The target is a metalloregulator of the ArsR/SmtB family, a transcription factor from Gammaproteobacteria, and the binder is a nanobody; residues in both are numbered sequentially along the chains shown.

Target sequence: MNVINFYKLLSDPSRLKILLLLQQEELCVCELMHALEESQPKVSRNLSELKKGKLVIDRKSAQWVFYKLNPDLESWIKNVITETGKFNSQLTSTPLSRLDKMENRPNKF

Starting binder: QVQLQESGGGLVQAGGSLRLSCAVSGIDFGLGFTYWYRQAPGKQRELVAIIRPYGSTQYADSAKGRFTISRDNTKNTVYLQMDNLKPEDTAVYYCNAHFGFEKYWGQGTQVTVSS

Predicted starting complex, target first:
């Protein structure tokens, strides 16, 4: 992946938070909407950009589509994402708390 | 170096109970996502339970109402309480922990449920 395109993908606050939340678990659009308090069109568009950039992949399970980090990313990309999340936990602490309290989360089994 | 060690498996009669433990060592921060999987002979490994960083849980249909995942952050240990065990629960049980892109597995602990 082109390094400039990678940082352009991360420069959007919503896309960055989505990426960092997906470090924790696979999430569907509805869970991301709840965690970030953002609209479905906004979340879906940012997921599409992340998928086009190959930072995330999707998986179907029953009627749900779950997104996760692409496991085949280059090591330097993985390191940037990991270090960003590790040293900027304030970006995800509230979204993660909202997810833990979310009712009727999609069954991941 | 992060290491996971399962314990608490064994032989139990149907209807009995076991408590599995997954001790996590080599981390400088609290527990993240932790999973219990199981694998019966000749079958694919299947997810049984999830515990999330802030404590919410999810279970496979086969485990609901019988299994409880929990954790003690002071001991860096995740538990799987298994009640009303059935012969079909016989499997090697694995804990799995995720820390960013790092995924760690334990060696597994055998659970055998006799009829």
């Amino acid at each position: 992946m082109n390094v400039i395109n990678f940082y352009k993908l991360l420069s959007d606050p919503s896309r960055l938070k989505i990426l960092l939340l997906l470090q924790q678990e696979e999430l569907c659009v509805c869970e991301l909407m709840h965690a970030l308090e953002e609209s479905q069109p906004k979340v879906s568009r940012n997921l599409s950009e992340l998928k086009k950039g190959k930072l995330v992949i999707d998986r179907k399970s029953a009627q749900w589509v779950f997104y996760k980090l692409n496991p085949d990313l280059e090591s330097w990309i993985k390191n940037v994402i990991t270090e960003t999340g590790k040293f900027n936990s304030q970006l995800t602490s509230t979204p993660l708390s909202r997810l833990d309290k979310m009712e009727n989360r999609p069954n991941k089994f | 170096q992060v290491q996971l060690q399962e314990s608490g498996g064994g032989l139990v009669q149907a209807g009995g109970s076991l408590r599995l433990s997954c001790a996590v060592s080599g981390i400088d921060f609290g527990l993240g996502f932790t999973y219990w999987y199981r694998q019966a002979p000749g079958k694919q490994r299947e997810l049984v339970a999830i515990i999330r960083p802030y404590g919410s849980t999810q279970y496979a249909d086969s485990a609901k109402g019988r299994f409880t995942i929990s954790r003690d952050n002071t001991k860096n240990t995740v538990y799987l309480q298994m009640d009303n065990l059935k012969p079909e629960d016989t499997a090697v049980y694995y804990c799995n922990a995720h820390f960013g892109f790092e995924k760690y597995w334990g060696q597994g602990t055998q659970v055998t449920v006799s009829s």

The structures and the outcomes below are all computed, not measured: each change in binding reflects how a structure prediction model scores that variant's interface.

The first step changes two residues in CDR1 of the binder: leucine 31 to arginine and phenylalanine 33 to threonine. Leu31 has no lasting contact with the target, while Phe33 lies against the target's Gln24 and Glu25. The pair is superior by the score, by a large margin, and both substitutions are carried into the new parent. Arg31 now hydrogen-bonds to Gln24 through its backbone and rests along Lys86, and the Thr33 side chain bonds to the backbone of Gln24. In CDR3, His98 gains contact with Gln24 and Glu25, and Gly100 pairs backbone to backbone with Gln23. A likely reason is that polar side chains suit this polar stretch better than greasy ones, though the two changes are not separated.

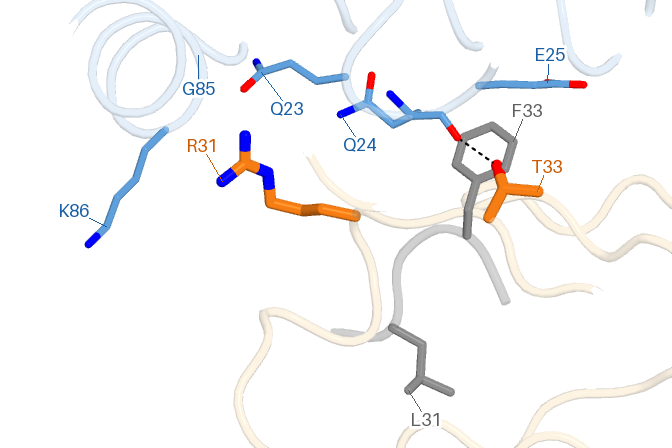
Leucine 31 to arginine and phenylalanine 33 to threonine, with the old side chains in gray, the new ones in orange and target residues Gln23, Gln24, Glu25, Gly85 and Lys86 in blue. Each close-up shows one of several predicted models, with close polar atoms joined by dashes; the text goes by what most predictions agree on, which may be fewer bonds.

The next step combines proline 53 to alanine, tyrosine 59 to proline and phenylalanine 99 to tyrosine. Pro53, in CDR2, sits on the target's Gln24; Tyr59 only grazes Phe109, and Phe99, in CDR3, only grazes Gln23. The triple change ranks lower than the parent, which stays as it was. Tyr99 does reach Gln23 and Gln24, but Ala53 keeps only a trace of contact with Gln24, His98 loses its hold on Gln24 and Glu25, and the binder's Lys103 loses a salt bridge with Glu26. The smaller alanine probably covers Gln24 less well, but the loss cannot be pinned on one substitution.

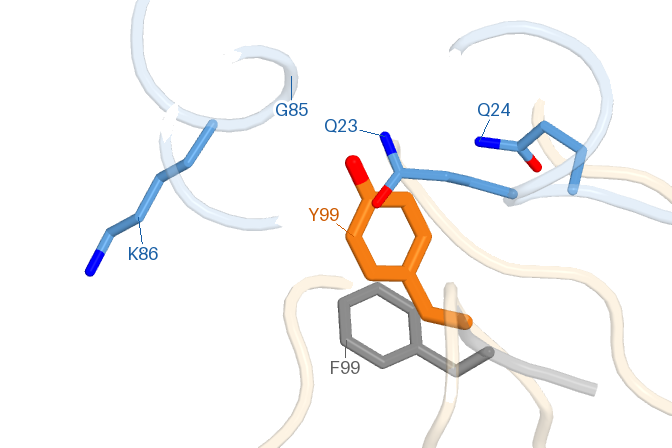
Phenylalanine 99 to tyrosine, shown with target residues Gln23, Gln24, Gly85 and Lys86.

Three substitutions come next: tyrosine 54 to glutamine, glycine 100 to arginine and phenylalanine 101 to alanine. Tyr54 rests on the target's Leu96 and Asp100, Gly100 pairs with the backbone of Gln23, and Phe101 fills a greasy patch made by Leu69, Leu73, Ile81 and the chain of Lys78. The set is predicted to be severely damaging, and the parent is kept. Arg100 keeps the backbone pairing and adds contacts with Lys78, Asn79 and Thr82, but Ala101 no longer reaches Leu73 or Ile81, and Gln54 no longer reaches Asp100. Losing a large aromatic side chain from a nonpolar patch is a plausible part of the cost.

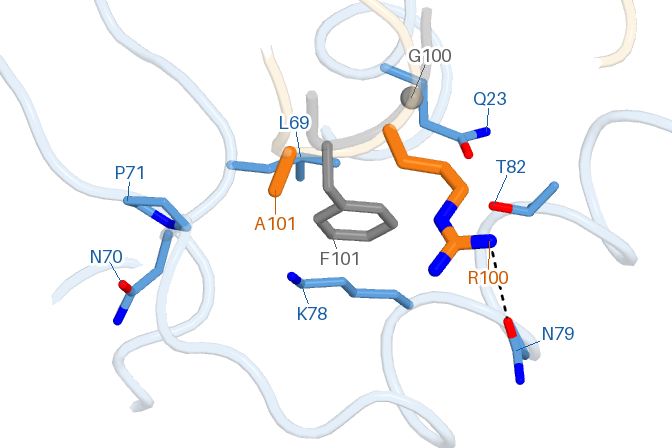
Glycine 100 to arginine and phenylalanine 101 to alanine, beside target residues Gln23, Leu69, Asn70, Pro71, Lys78, Asn79 and Thr82.

Another step brings positive charge: threonine 33 to lysine and tyrosine 54 to arginine, along with glycine 55 to valine. In the parent, the Thr33 side chain bonds to the backbone of the target's Gln24, Tyr54 covers Leu96 and Asp100, and Gly55 has only slight contact with Asp100. The predicted loss is large, and none of the three is kept. This happens even though Lys33 forms a salt bridge with Glu25 and Arg54 forms one with Asp100. Lys33 also sits near the like-charged Lys108, while Ser56 and His98 lose packing against the target. The new charge pairs evidently do not make up for what is disturbed, but the contacts do not show which change costs most.

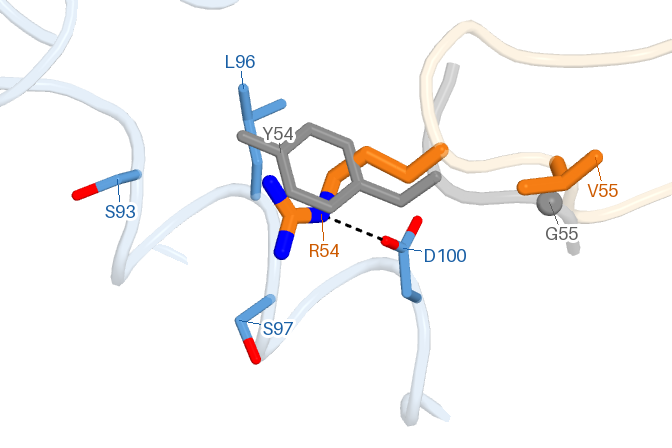
Tyrosine 54 to arginine and glycine 55 to valine, facing target residues Ser93, Leu96, Ser97 and Asp100.

Tyrosine 35 to glutamine, phenylalanine 99 to tryptophan and glycine 100 to methionine are tried together. Tyr35 touches the target's Glu25 only lightly, Phe99 meets Gln23 just as lightly, and Gly100 holds its backbone pairing with Gln23. The combination is far inferior by the score, so the parent stands. Gln35 has no lasting contact, Trp99 gains nothing over phenylalanine, and Arg31 loses its backbone bond to Gln24. Met100 keeps the pairing and lies on Gln23 and Thr82; its added bulk, where glycine has no side chain, may be part of the problem.

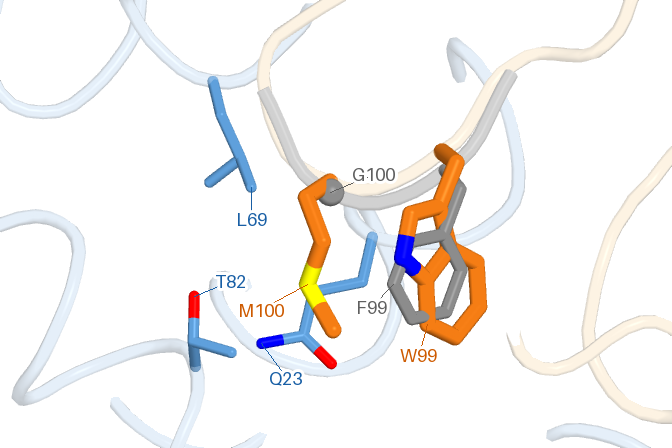
Phenylalanine 99 to tryptophan and glycine 100 to methionine, with target residues Gln23, Leu69 and Thr82.

A single substitution follows, glycine 100 to proline, at the residue whose backbone pairs with that of the target's Gln23. On its own it is predicted to weaken binding greatly, and glycine is retained. Pro100 still lies against Gln23, but the backbone hydrogen bond is gone, and His98 loses contact with Gln24. The rigid proline ring probably cannot keep the pairing that glycine allows.

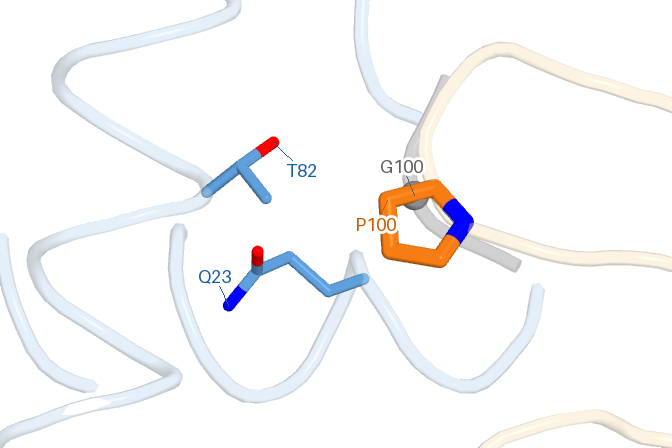
Glycine 100 to proline, next to target residues Gln23 and Thr82.

Arginine 52 to tryptophan, serine 56 to arginine and histidine 98 to glutamine form the next step. Arg52 makes a salt bridge with the target's Glu25 while lying close to the like-charged Arg105 and Lys108; Ser56 bonds to Asp100 through both backbone and side chain; His98 rests on Gln24 and Glu25. The trio is predicted to be tolerated, scoring level with the parent, and is not adopted. Trp52 keeps a hydrogen bond to Glu25 and lies on Lys108, Arg56 moves onto Arg105, and Gln98 has no lasting contact. The binder's Gln58 gains a bond to the backbone of Lys108, so gains and losses may roughly cancel.

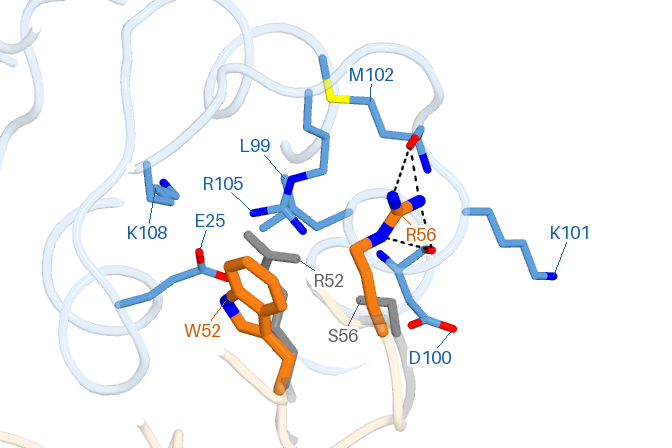
Arginine 52 to tryptophan and serine 56 to arginine, among target residues Glu25, Leu99, Asp100, Lys101, Met102, Arg105 and Lys108.

Serine 56 is then changed to aspartate, together with tyrosine 59 to arginine. Ser56 still has its paired bonds to the target's Asp100, and Tyr59 its slight touch on Phe109. The double change is predicted to be damaging, and the parent remains. Asp56 gains a salt bridge with Arg105 but gives up the bonds to Asp100 and now faces it with the same negative charge, a likely source of strain. Arg59 makes no more contact than tyrosine did.

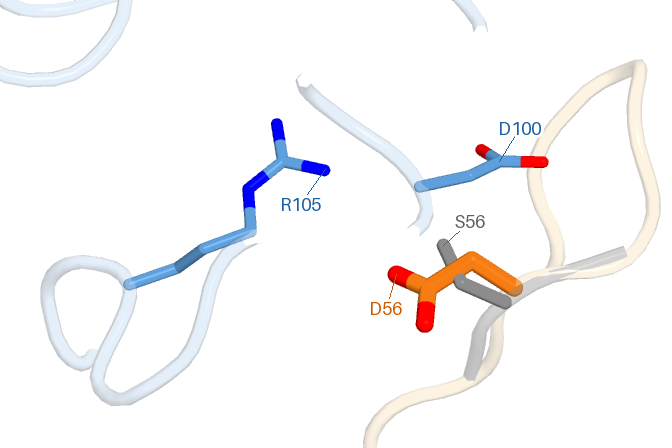
Serine 56 to aspartate, between target residues Asp100 and Arg105.

Position 54 returns with tyrosine 54 to tryptophan, joined by tyrosine 59 to leucine. Tyr54 covers the target's Leu96 and Asp100; Tyr59 only brushes Phe109. The pair ranks lower, and neither substitution is kept. Trp54 holds the old contacts, adds Gln24 and hydrogen-bonds to Asp100, while Phe99 moves onto Gln23 and Gln24. But His98 loses Gln24 and Glu25, and Arg52 loses its packing on Arg105. The larger ring system may crowd its neighbors, gaining local contact at their expense.

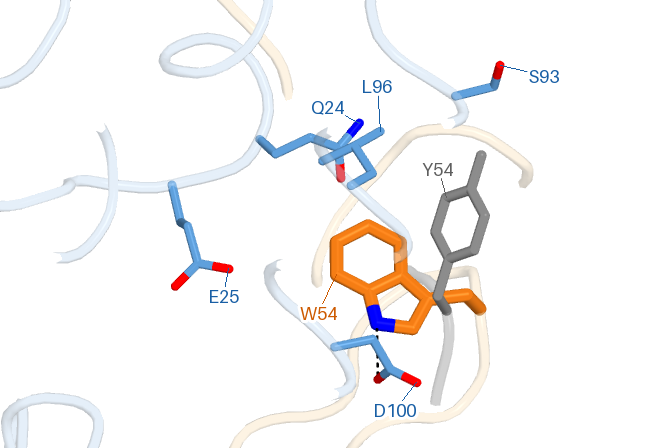
Tyrosine 54 to tryptophan, with target residues Gln24, Glu25, Ser93, Leu96 and Asp100.

Proline 53 to threonine is tested alone, at the CDR2 residue that sits on the target's Gln24. The score shows no meaningful change, and proline stays. Thr53 replaces the packing with a hydrogen bond to Gln24, and the His98 side chain gains one to the backbone of Leu22, while the binder's Lys103 comes near the like-charged Arg59 of the target. A small polar side chain seems to serve here about as well as proline.

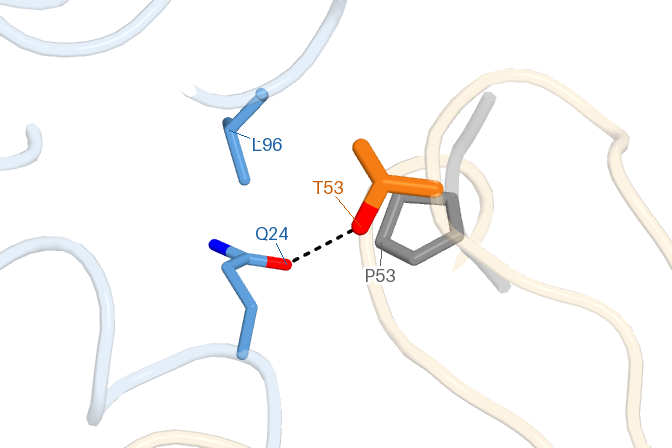
Proline 53 to threonine, alongside target residues Gln24 and Leu96.

Tyrosine 54 to leucine is also tested alone, against the same Leu96 and Asp100 of the target. It is predicted to be advantageous, a plain gain, and Leu54 enters the parent. The new side chain keeps both contacts and adds Ser97, and His98 bonds to the backbone of Leu22. A compact, nonpolar side chain probably fits beside Leu96 better than the bulkier aromatic one.

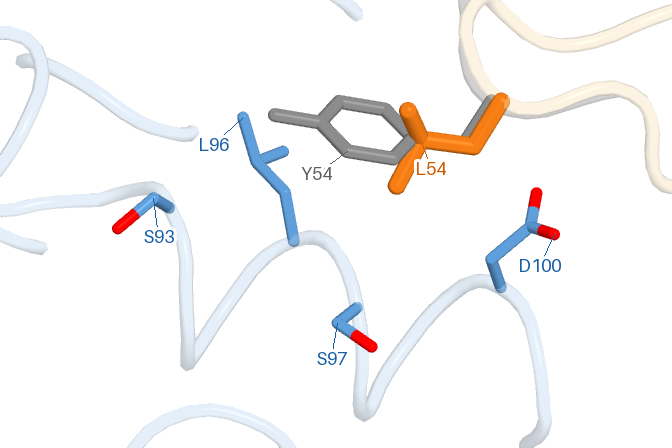
Tyrosine 54 to leucine, over target residues Ser93, Leu96, Ser97 and Asp100.

Threonine 33 to serine is paired with histidine 98 to arginine. Thr33 now bonds to the backbone of the target's Gln24 through both its own backbone and its side chain, and His98 lies across Gln24, Glu25 and Glu26 while bonding to Leu22. The pair is inferior by the score, and the parent is unchanged. Ser33 loses both bonds, and Arg98 has only a faint contact with Gln24 despite the acidic residues nearby. Phe99 shifts onto Gln23 and Gln24, but the binder's Glu102 loses a salt bridge with Lys78. Longer, charged arginine may not settle where histidine did, though serine may share the blame.

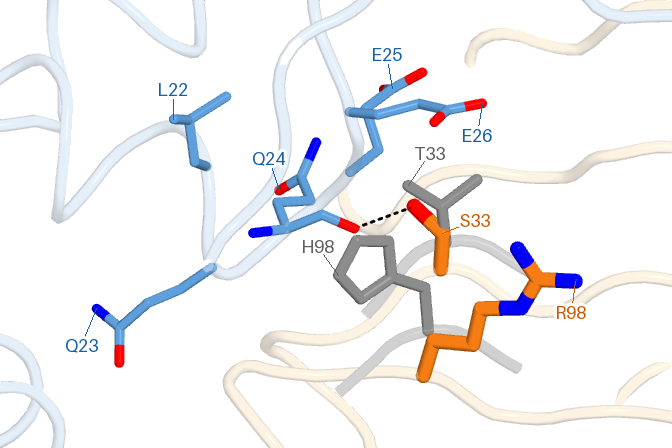
Threonine 33 to serine and histidine 98 to arginine, near target residues Leu22, Gln23, Gln24, Glu25 and Glu26.

The same serine at position 33 is next combined with phenylalanine 99 to tryptophan. Thr33 has its two bonds to the target's Gln24, and Phe99 its light touch on Gln23. A predicted loss follows, and both residues revert. Ser33 keeps both bonds this time, and Trp99 touches Gln23 no more than phenylalanine did. The contacts therefore do not explain the loss.

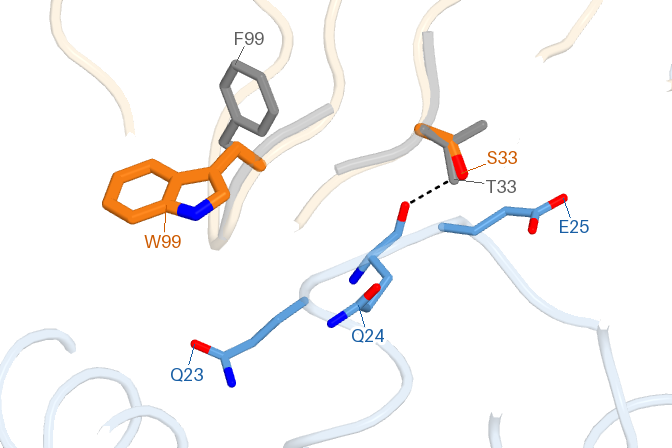
Threonine 33 to serine and phenylalanine 99 to tryptophan, close to target residues Gln23, Gln24 and Glu25.

Tryptophan at 99 appears again, now with glycine 32 to tyrosine and histidine 98 to glutamine. Gly32 makes slight contact with the target's Gln24, His98 covers Gln24, Glu25 and Glu26, and Phe99 still only grazes Gln23. This trio ranks higher than the parent, and all three substitutions are carried forward. Trp99 now spreads over Gln23, Gln24, Thr82, Gly85 and Lys86, and the Thr33 side chain gains a bond to that of Gln24. Tyr32 and Gln98 touch little, and the salt bridge from Glu102 to Lys78 is lost. The broad aromatic surface of Trp99 is the likeliest source of the gain, perhaps only with the new neighbors in place.

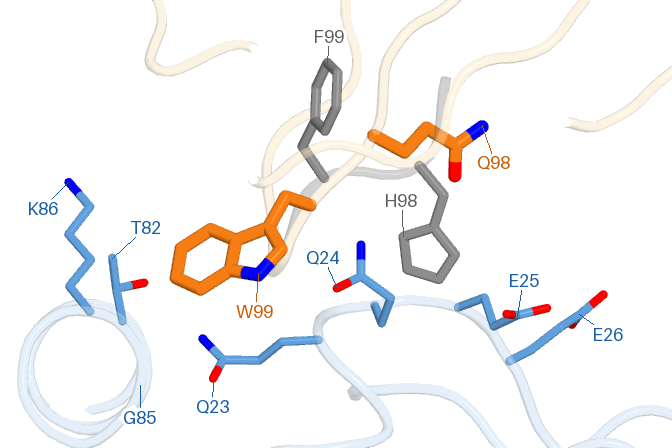
Histidine 98 to glutamine and phenylalanine 99 to tryptophan, by target residues Gln23, Gln24, Glu25, Glu26, Thr82, Gly85 and Lys86.

Glycine 55 to leucine and tyrosine 59 to histidine are made together, at two positions with only marginal contact, to the target's Asp100 and Phe109 respectively. The pair scores on a par with the parent and is not adopted. Leu55 and His59 touch the same residues just as lightly, which fits the lack of any clear effect.

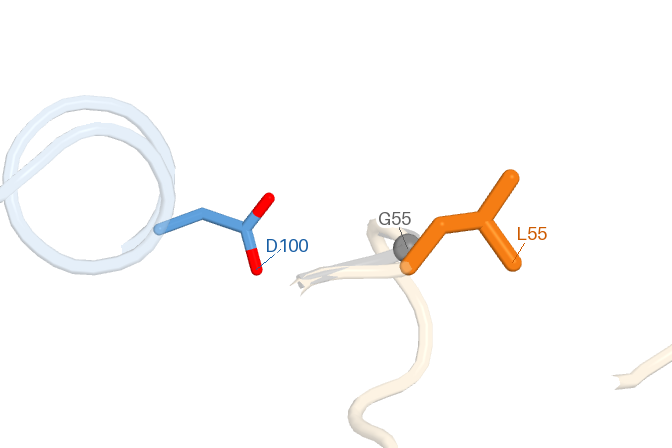
Glycine 55 to leucine, near target residue Asp100.

Isoleucine 50 to methionine, proline 53 to tyrosine and glycine 100 to leucine come as a set. Ile50 lies on the target's Lys108 and Phe109, Pro53 on Gln24, and Gly100 pairs with the backbone of Gln23. The set is predicted to weaken binding severely, and the parent holds. Met50 loses Lys108, Tyr53 adds Leu96, and Leu100 keeps its pairing while lying on Gln23 and Thr82. Arg31 and Thr33 both lose their hydrogen bonds to Gln24. Added bulk at 100 is again a plausible cause, but it is not isolated.

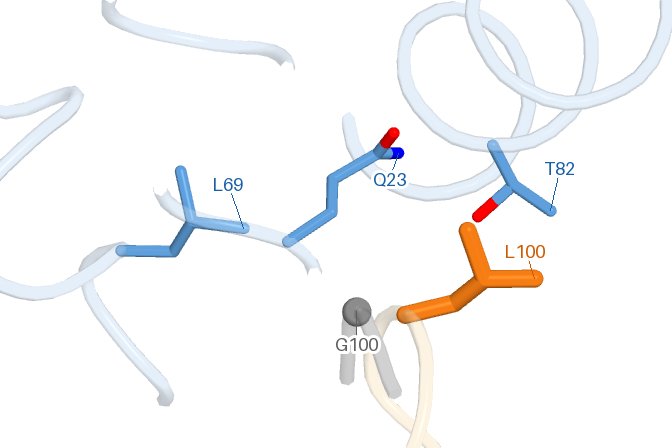
Glycine 100 to leucine, against target residues Gln23, Leu69 and Thr82.

Arginine 31 to isoleucine goes with tryptophan 99 to phenylalanine. Arg31 bonds to the target's Gln24 through its backbone, and Trp99 covers Gln23, Gln24, Thr82, Gly85 and Lys86. The double change is inferior by the score, and the parent is retained. Ile31 keeps the backbone bond and lies on Lys86, whereas Phe99 reaches only Gln23 and Lys86. The smaller ring's reduced cover is a reasonable explanation, though the loss of arginine's charge may also matter.

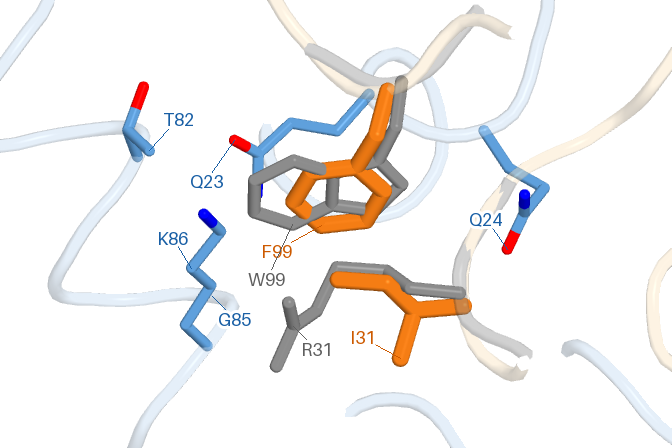
Arginine 31 to isoleucine and tryptophan 99 to phenylalanine, around target residues Gln23, Gln24, Thr82, Gly85 and Lys86.

The best design overall is therefore the parent carrying Arg31, Tyr32, Thr33, Leu54, Gln98 and Trp99. It is predicted to bind far more strongly than the starting binder, with a confidently modelled interface.

Best binder: QVQLQESGGGLVQAGGSLRLSCAVSGIDFGRYTTYWYRQAPGKQRELVAIIRPLGSTQYADSAKGRFTISRDNTKNTVYLQMDNLKPEDTAVYYCNAQWGFEKYWGQGTQVTVSS

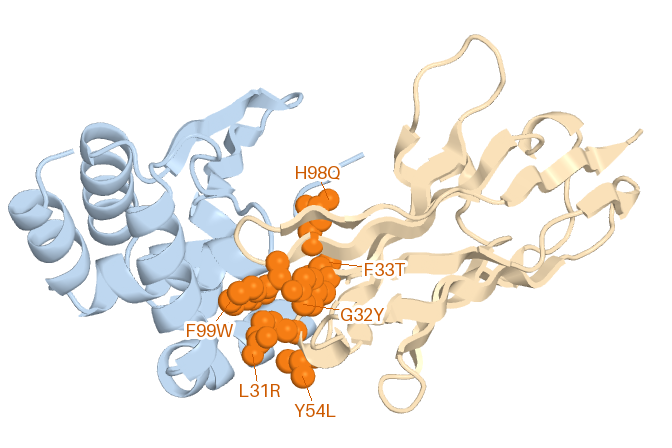
The whole complex, with the target in pale blue, the binder in pale orange and the side chains that differ from the start as orange spheres.

For this target, the predictions favor a binder that meets the polar stretch at Gln23 to Glu25 with close backbone pairing and small polar groups. Glycine is favored at 100: proline alone is very costly there, and arginine, methionine and leucine all appear in heavily losing sets. Threonine suits 33, while serine and lysine appear only in losing combinations. Arginine at 31 belongs to a strongly winning pair, but its own share is unproven. Position 99 favors a broad aromatic residue, with the caution that tryptophan gains only alongside Tyr32 and Gln98.

At 54, beside Leu96 and Asp100, compact nonpolar leucine is the clearest choice; glutamine, arginine and tryptophan all sit in losing sets. Phe101 is best left to fill the greasy patch of Leu69, Leu73 and Ile81, since its one replacement, alanine, belongs to a heavily losing set. Ser56 suits Asp100, and a negative charge there looks unwise. Arg52 pairs with Glu25, although tryptophan is tolerated in one combination. Position 53 accepts proline or threonine equally, and 55 and 59 offer little contact to build on. Above all, the predictions caution against bulk at 100 and against trusting a new salt bridge or a wider contact by itself, since several losing variants have one.